User: A tryptophan sits among the aromatic residues on the strands of my target, an integron gene cassette protein from Bacillaceae.

Target: MLPITKVLELSTKHICEDTVALLDNILTSQIAAYQKEEFGWFIYVSSEENENTNIPDDLSTIISFARLNNCSWVMLDRDCDTIDELPIFDW

Starting minibinder: MSYREEIEELAEFLIEFLGMSEERVMKVVKAGQRRSPEHALELLRIMIYDAERRRRRRREEES

Predicted structure:
């Protein structure tokens, strides 16, 4: 297997404000999320789904989409374009 | 090169060459290493890629 890392790049418009508040608190995370300066976050996509993960639906949708597309990371950034495949939230 | 040495080298590059806050970089590296050294390296590589790309875009917009 080739050592390739795939990253899904998305606008922060694909998450709602409540989820933004959760991502700012990395200490509570069953999700490995890391601040990306003041622009967004890096989110790790594990290879295995975890049934005990209680994460918001918008974020769960993004992670599932990334996993389906063989991405191991999601990069959320306010300066990235939106995509048609995912819901968009105004904020 | 050991994982620790590579992590230190990439973190230093982010701080000294790319101008990121040492406090922020080390906080993220420490959090990433909690999962594994390999995870922290992946994160650092992605951070560098993004930081370099973002700097390049700013230069092009200023011209």
């Amino acid at each position: 297997m080739l050592p390739i890392t795939k990253v899904l790049e998305l606008s922060t418009k694909h998450i709602c404000e409540d989820t933004v508040a959760l991502l700012d608190n990395i200490l509570t995370s069953q999700i490995a999320a890391y601040q990306k300066e003041e622009f967004g976050w890096f989110i790790y996509v594990s290879s295995e789904e975890n049934e005990n993960t209680n994460i918001p639906d918008d974020l769960s949708t993004i992670i599932s989409f990334a996993r389906l597309n063989n991405c191991s990371w999601v990069m959320l950034d306010r300066d990235c374009d939106t995509i048609d495949e995912l819901p968009i939230f105004d904020w | 090169m050991s994982y620790r040495e590579e992590i230190e080298e990439l973190a230093e590059f982010l701080i000294e060459f790319l101008g990121m806050s040492e406090e922020r970089v080390m906080k993220v590296v420490k959090a990433g290493q909690r999962r594994s050294p390999e995870h922290a390296l992946e994160l650092l590589r992605i951070m560098i890629y993004d930081a370099e790309r973002r700097r390049r875009r700013r230069r092009e917009e200023e011209s």

How do they meet?

Model: Binder helix 3 lies across that tryptophan, target W73, and nearby F42, while helix 2 covers target Y34. Salt bridges flank this patch. Every structure and outcome here comes from computed predictions, not from measured binding. The best design so far serves as the template for each mutant.

User: Binder V28 touches target Y34, and binder L43 touches target Y34, F42 and W73. What is the expected effect of V to T at position 28 with L to I at position 43?

Model: They are expected to enhance binding, and this mutant becomes the template. Both positions keep their partners, and binder R55 gains a salt bridge to target E37. The fit may be better, though neither edit can be credited alone.

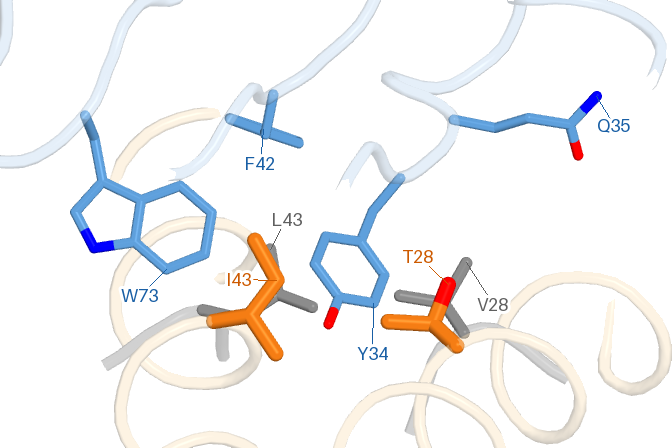
Binder edits V28T and L43I beside target Y34, F42 and W73, with old side chains gray, new ones orange and target residues blue. These views use one predicted model apiece and draw its polar contacts as dashes; a bond that most other predictions lack is treated as absent in the text.

User: Binder I43 touches those three aromatics, while binder A51 grazes target E37. How does I to V at position 43 with A to Y at position 51 compare with the template?

Model: Its predicted affinity falls far short. The valine loses target F42, and the tyrosine finds no lasting partner. Valine may be too short to span the patch.

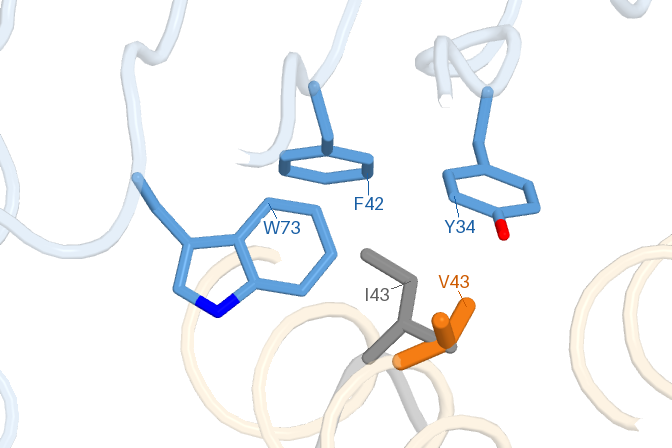
Binder edit I43V beside target Y34, F42 and W73.

User: Binder E42 hydrogen-bonds to target W73, and binder I46 rests against target F42 and W73. In what direction, if any, would E to K at position 42 and I to K at position 46 move binding?

Model: Sharply downward in the prediction, with no reliable bound arrangement. Burying a charge against aromatic rings is a plausible cause.

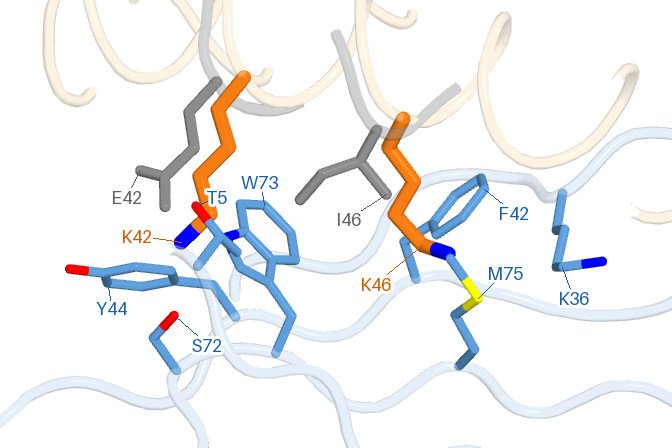
Binder edits E42K and I46K, laid onto the template's pose, near target F42 and W73.

User: Binder E42 bonds to target W73, while binder R53 pairs with target E9 and binder R54 with target D77 and D79. Do E to I at position 42, R to Y at position 53 and R to N at position 54 make a gain-of-binding mutant?

Model: No, it is predicted to lose binding heavily. The isoleucine touches target W73 and the tyrosine target M75, while the asparagine makes only glancing contacts. The lost salt bridges probably matter, even though binder R57 picks up target D77.

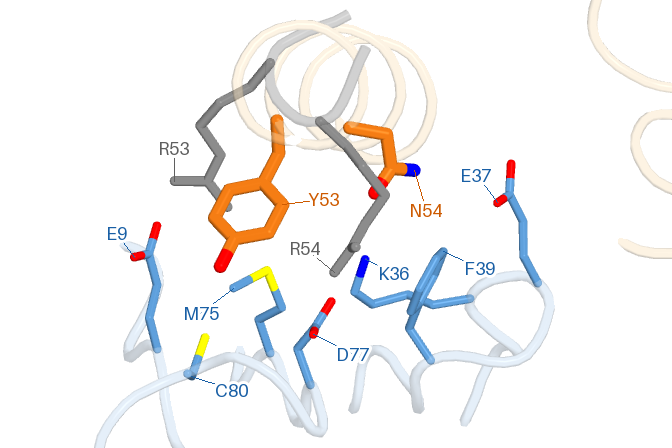
Binder edits R53Y and R54N near target E9, M75 and D77.

User: Binder R35 touches target A32, and binder R54 leans on target F39 besides forming its salt bridges. What should I expect from R to L at position 35 and R to W at position 54?

Model: They are expected to diminish binding. The leucine meets target L27, but the tryptophan has no stable contact, likely leaving the target's aspartates unpaired.

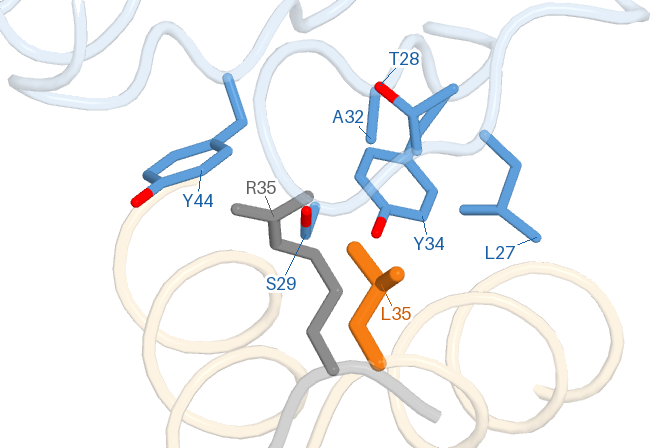
Binder edit R35L near target L27, A32 and Y44.

User: Binder M47 and D50 touch target F42, the aspartate also pairs with target K36, and binder Y49 brushes target M75. How does a mutant with M to F at position 47, Y to G at position 49 and D to T at position 50 compare?

Model: It falls far below the template in predicted binding and cannot be placed with confidence. Threonine cannot form the salt bridge, and glycine may loosen the helix.

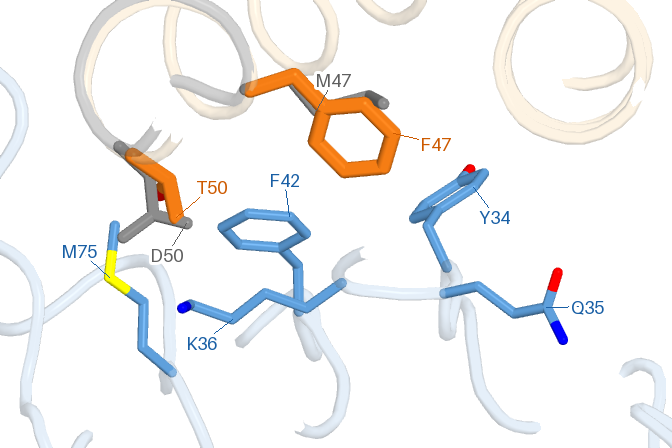
Binder edits M47F and D50T, laid onto the template's pose, near target K36 and F42.

User: Binder I43 and I46 share target F42 and W73. Which way would I to M at position 43 and I to F at position 46 move binding?

Model: Downward, as modelled. The phenylalanine adds target T5 and V7, but the methionine loses target F42. Extra reach apparently does not replace the fit of the two isoleucines.

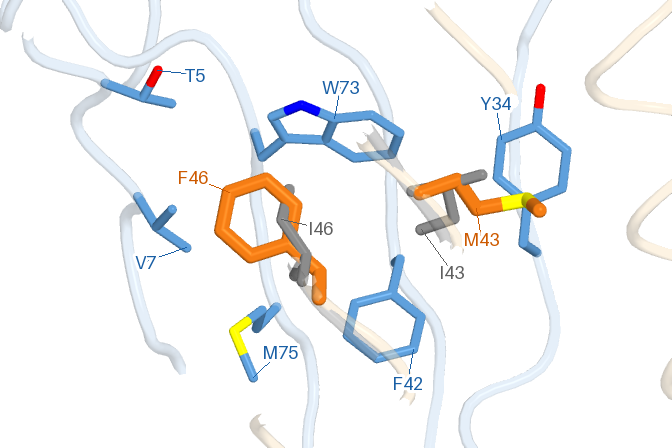
Binder edits I43M and I46F near target T5, V7, F42 and W73.

User: Binder R35 meets target A32, and binder E42 bonds to target W73. Do R to W at position 35 and E to W at position 42 count as a gain?

Model: No, predicted binding drops. Binder W35 touches target Q30, I31 and A32, while binder W42 leaves target W73 for P3 and T5. That ring may be too bulky for the original spot.

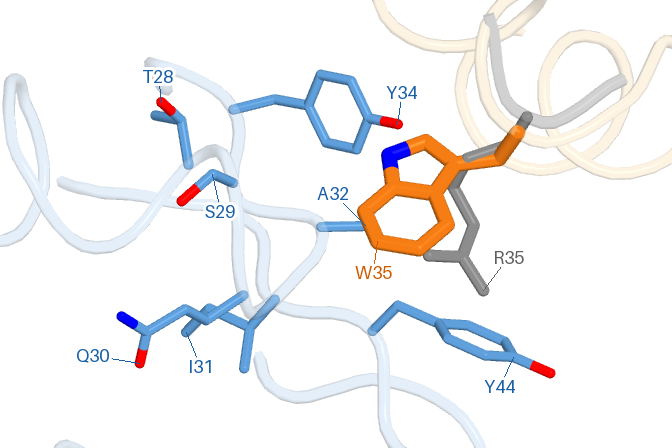
Binder edit R35W near target Q30, I31 and A32.

User: With binder R35 on target A32 and binder I46 on target F42 and W73, what is expected of R to L at position 35 and I to Y at position 46?

Model: Weaker binding is expected. The leucine only skims the target, while the tyrosine adds target T5 and V7. Either lost packing at position 35 or bulk at position 46 could be responsible.

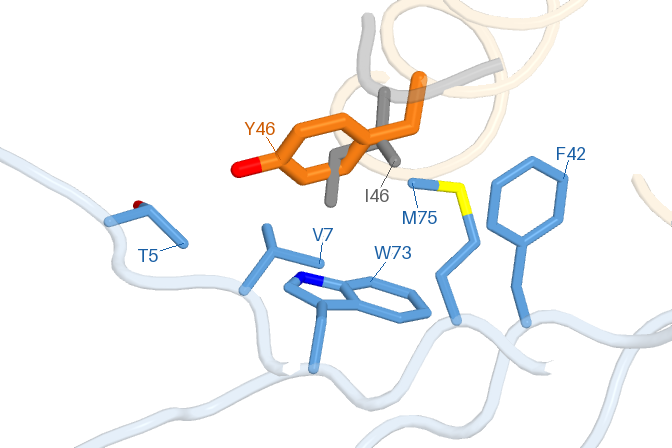
Binder edit I46Y near target T5, V7, F42 and W73.

User: Binder T28 touches target Y34, binder H39 hydrogen-bonds to it and touches target Y44 and W73, and binder R54 bridges target D77 and D79. How do T to F at position 28, H to F at position 39 and R to I at position 54 compare with the template?

Model: Predicted binding is far weaker, and no dependable pose emerges. These nonpolar side chains cannot supply the hydrogen bond or salt bridges, which probably contributes.

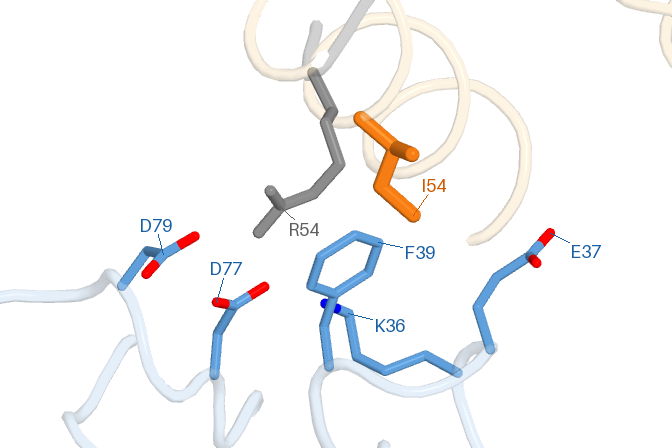
Binder edit R54I near target F39, D77 and D79.

User: Binder I43 and M47 both touch target F42. Where would I to M at position 43 and M to N at position 47 send binding?

Model: Steeply downward, by prediction. Methionine at position 43 again misses target F42. The asparagine still reaches that ring, but its polar amide is probably a poor partner.

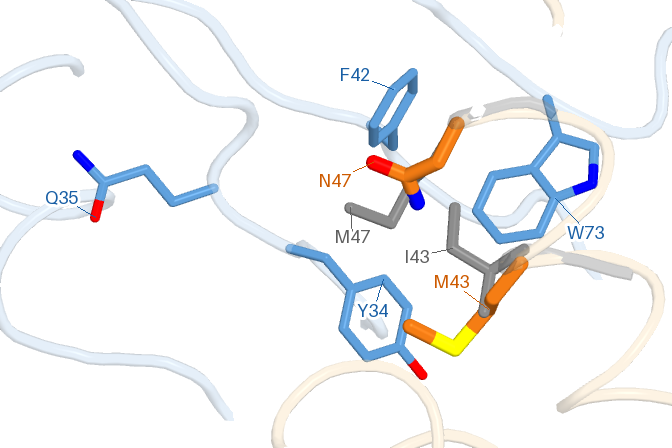
Binder edits I43M and M47N near target Y34, F42 and W73.

User: Binder R24 pairs with target E38, and binder A31 touches target Y34. Do R to E at position 24 and A to R at position 31 count as a gain?

Model: Yes, predicted binding rises, and this becomes the template. The glutamate hydrogen-bonds to target Q35 and the E37 backbone. The arginine keeps target Y34 and bonds to the A33 backbone. Together, these bonds seem to outweigh the lost salt bridge.

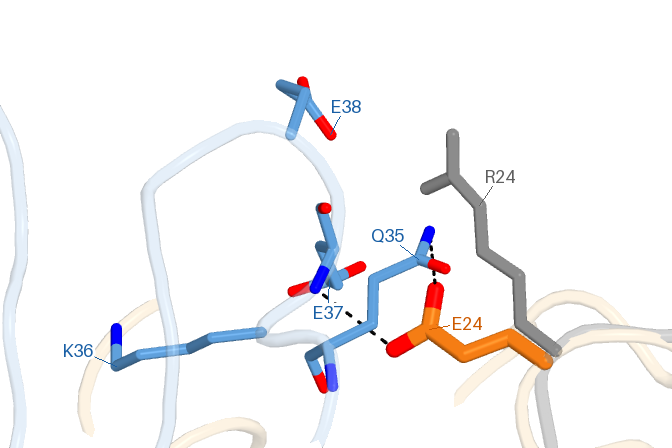
Binder edit R24E near target Q35, E37 and E38.

User: Binder I46 sits on target F42 and W73, and binder D50 pairs with target K36. What effect should I to Y at position 46 and D to N at position 50 have?

Model: They are expected to diminish binding greatly, leaving the pose uncertain. A bulky ring and a missing charge may both hurt.

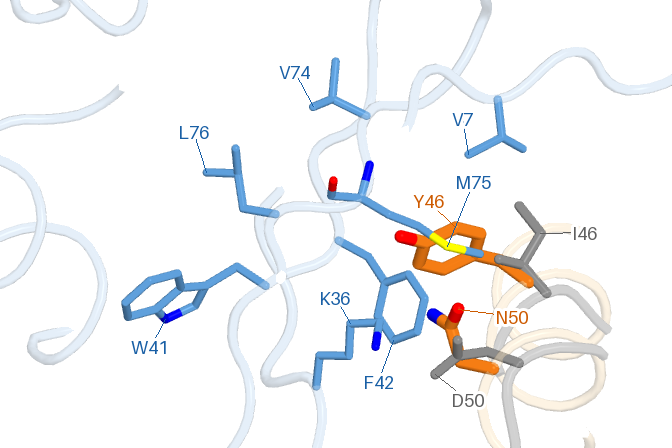
Binder edits I46Y and D50N, laid onto the template's pose, near target K36 and F42.

User: Binder K30 and E60 have no consistent target partners. How does K to R at position 30 with E to L at position 60 compare?

Model: It closely matches the template in predicted affinity and is not carried forward. Neither new residue engages the target, which likely explains it.

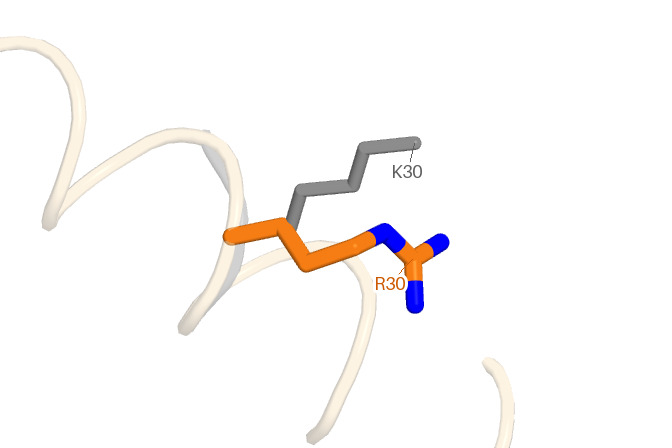
Binder edit K30R, with no target residue close enough to draw.

User: Binder R31 bonds to the target A33 backbone, binder E42 to target W73, and binder D50 pairs with target K36. Which way would R to T at position 31, E to T at position 42 and D to F at position 50 move binding?

Model: Downward, as computed. The threonines touch target Y34 and W73 respectively, and the phenylalanine touches target V7, E9, F42 and M75. This packing apparently cannot repay the lost polar bonds.

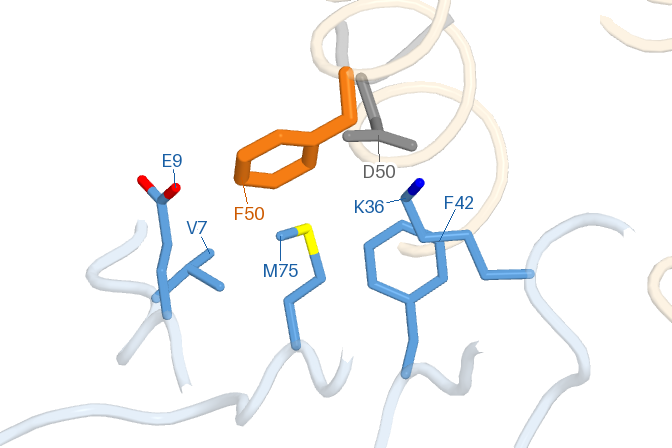
Binder edit D50F near target V7, E9, K36, F42 and M75.

User: Binder G32 grazes target Y34, binder E42 bonds to target W73, and binder S63 has no steady partner. Do G to A at position 32, E to T at position 42 and S to Q at position 63 count as a gain?

Model: Yes, predicted binding rises, and the edits are kept. The alanine settles against target Y34, the threonine touches target W73 without a hydrogen bond, and the glutamine stays free. Alanine may fill a gap and steady helix 2, but its share is not isolated.

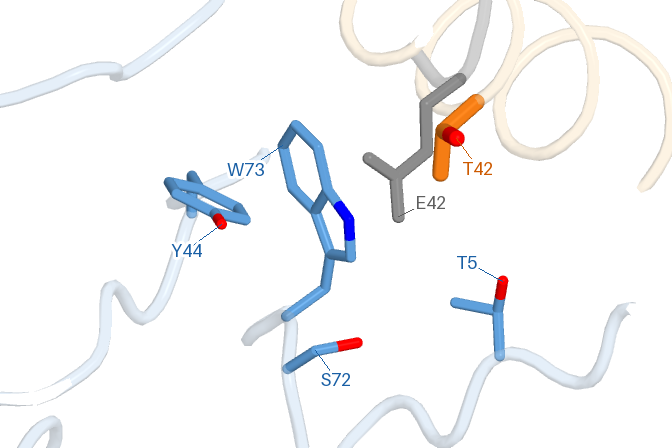
Binder edit E42T near target Y44 and W73.

User: Which design is best overall?

Model: That last mutant, predicted to bind far better than the start, with a confident interface. It carries R24E, V28T, A31R, G32A, E42T, L43I and S63Q.

Final design: MSYREEIEELAEFLIEFLGMSEEEVMKTVKRAQRRSPEHALTILRIMIYDAERRRRRRREEEQ

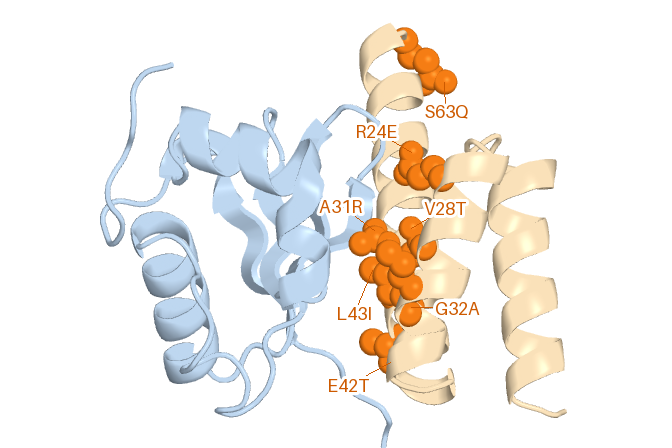
The final complex, with the target pale blue, the binder pale orange and side chains that differ from the start as orange spheres.

User: What does this target want from a binder?

Model: The predictions favor medium-sized nonpolar side chains, binder I43, I46 and M47, over the patch formed by target Y34, F42 and W73. Around target Y34, they favor small binder residues at positions 28 and 32 and hydrogen-bonding H39. Binder position 42 can give up its hydrogen bond, with threonine still touching target W73.

At the rim, they favor binder E24 and R31 bonding to the target backbone, binder R35 lying against target A32, and binder D50, R53 and R54 pairing with target K36, E9 and the D77/D79 pair respectively.

They disfavor removing those salt bridges, losing position 43's reach to target F42, or placing lysine or aromatic rings at position 46. Because the edits come in groups, each preference remains an inference.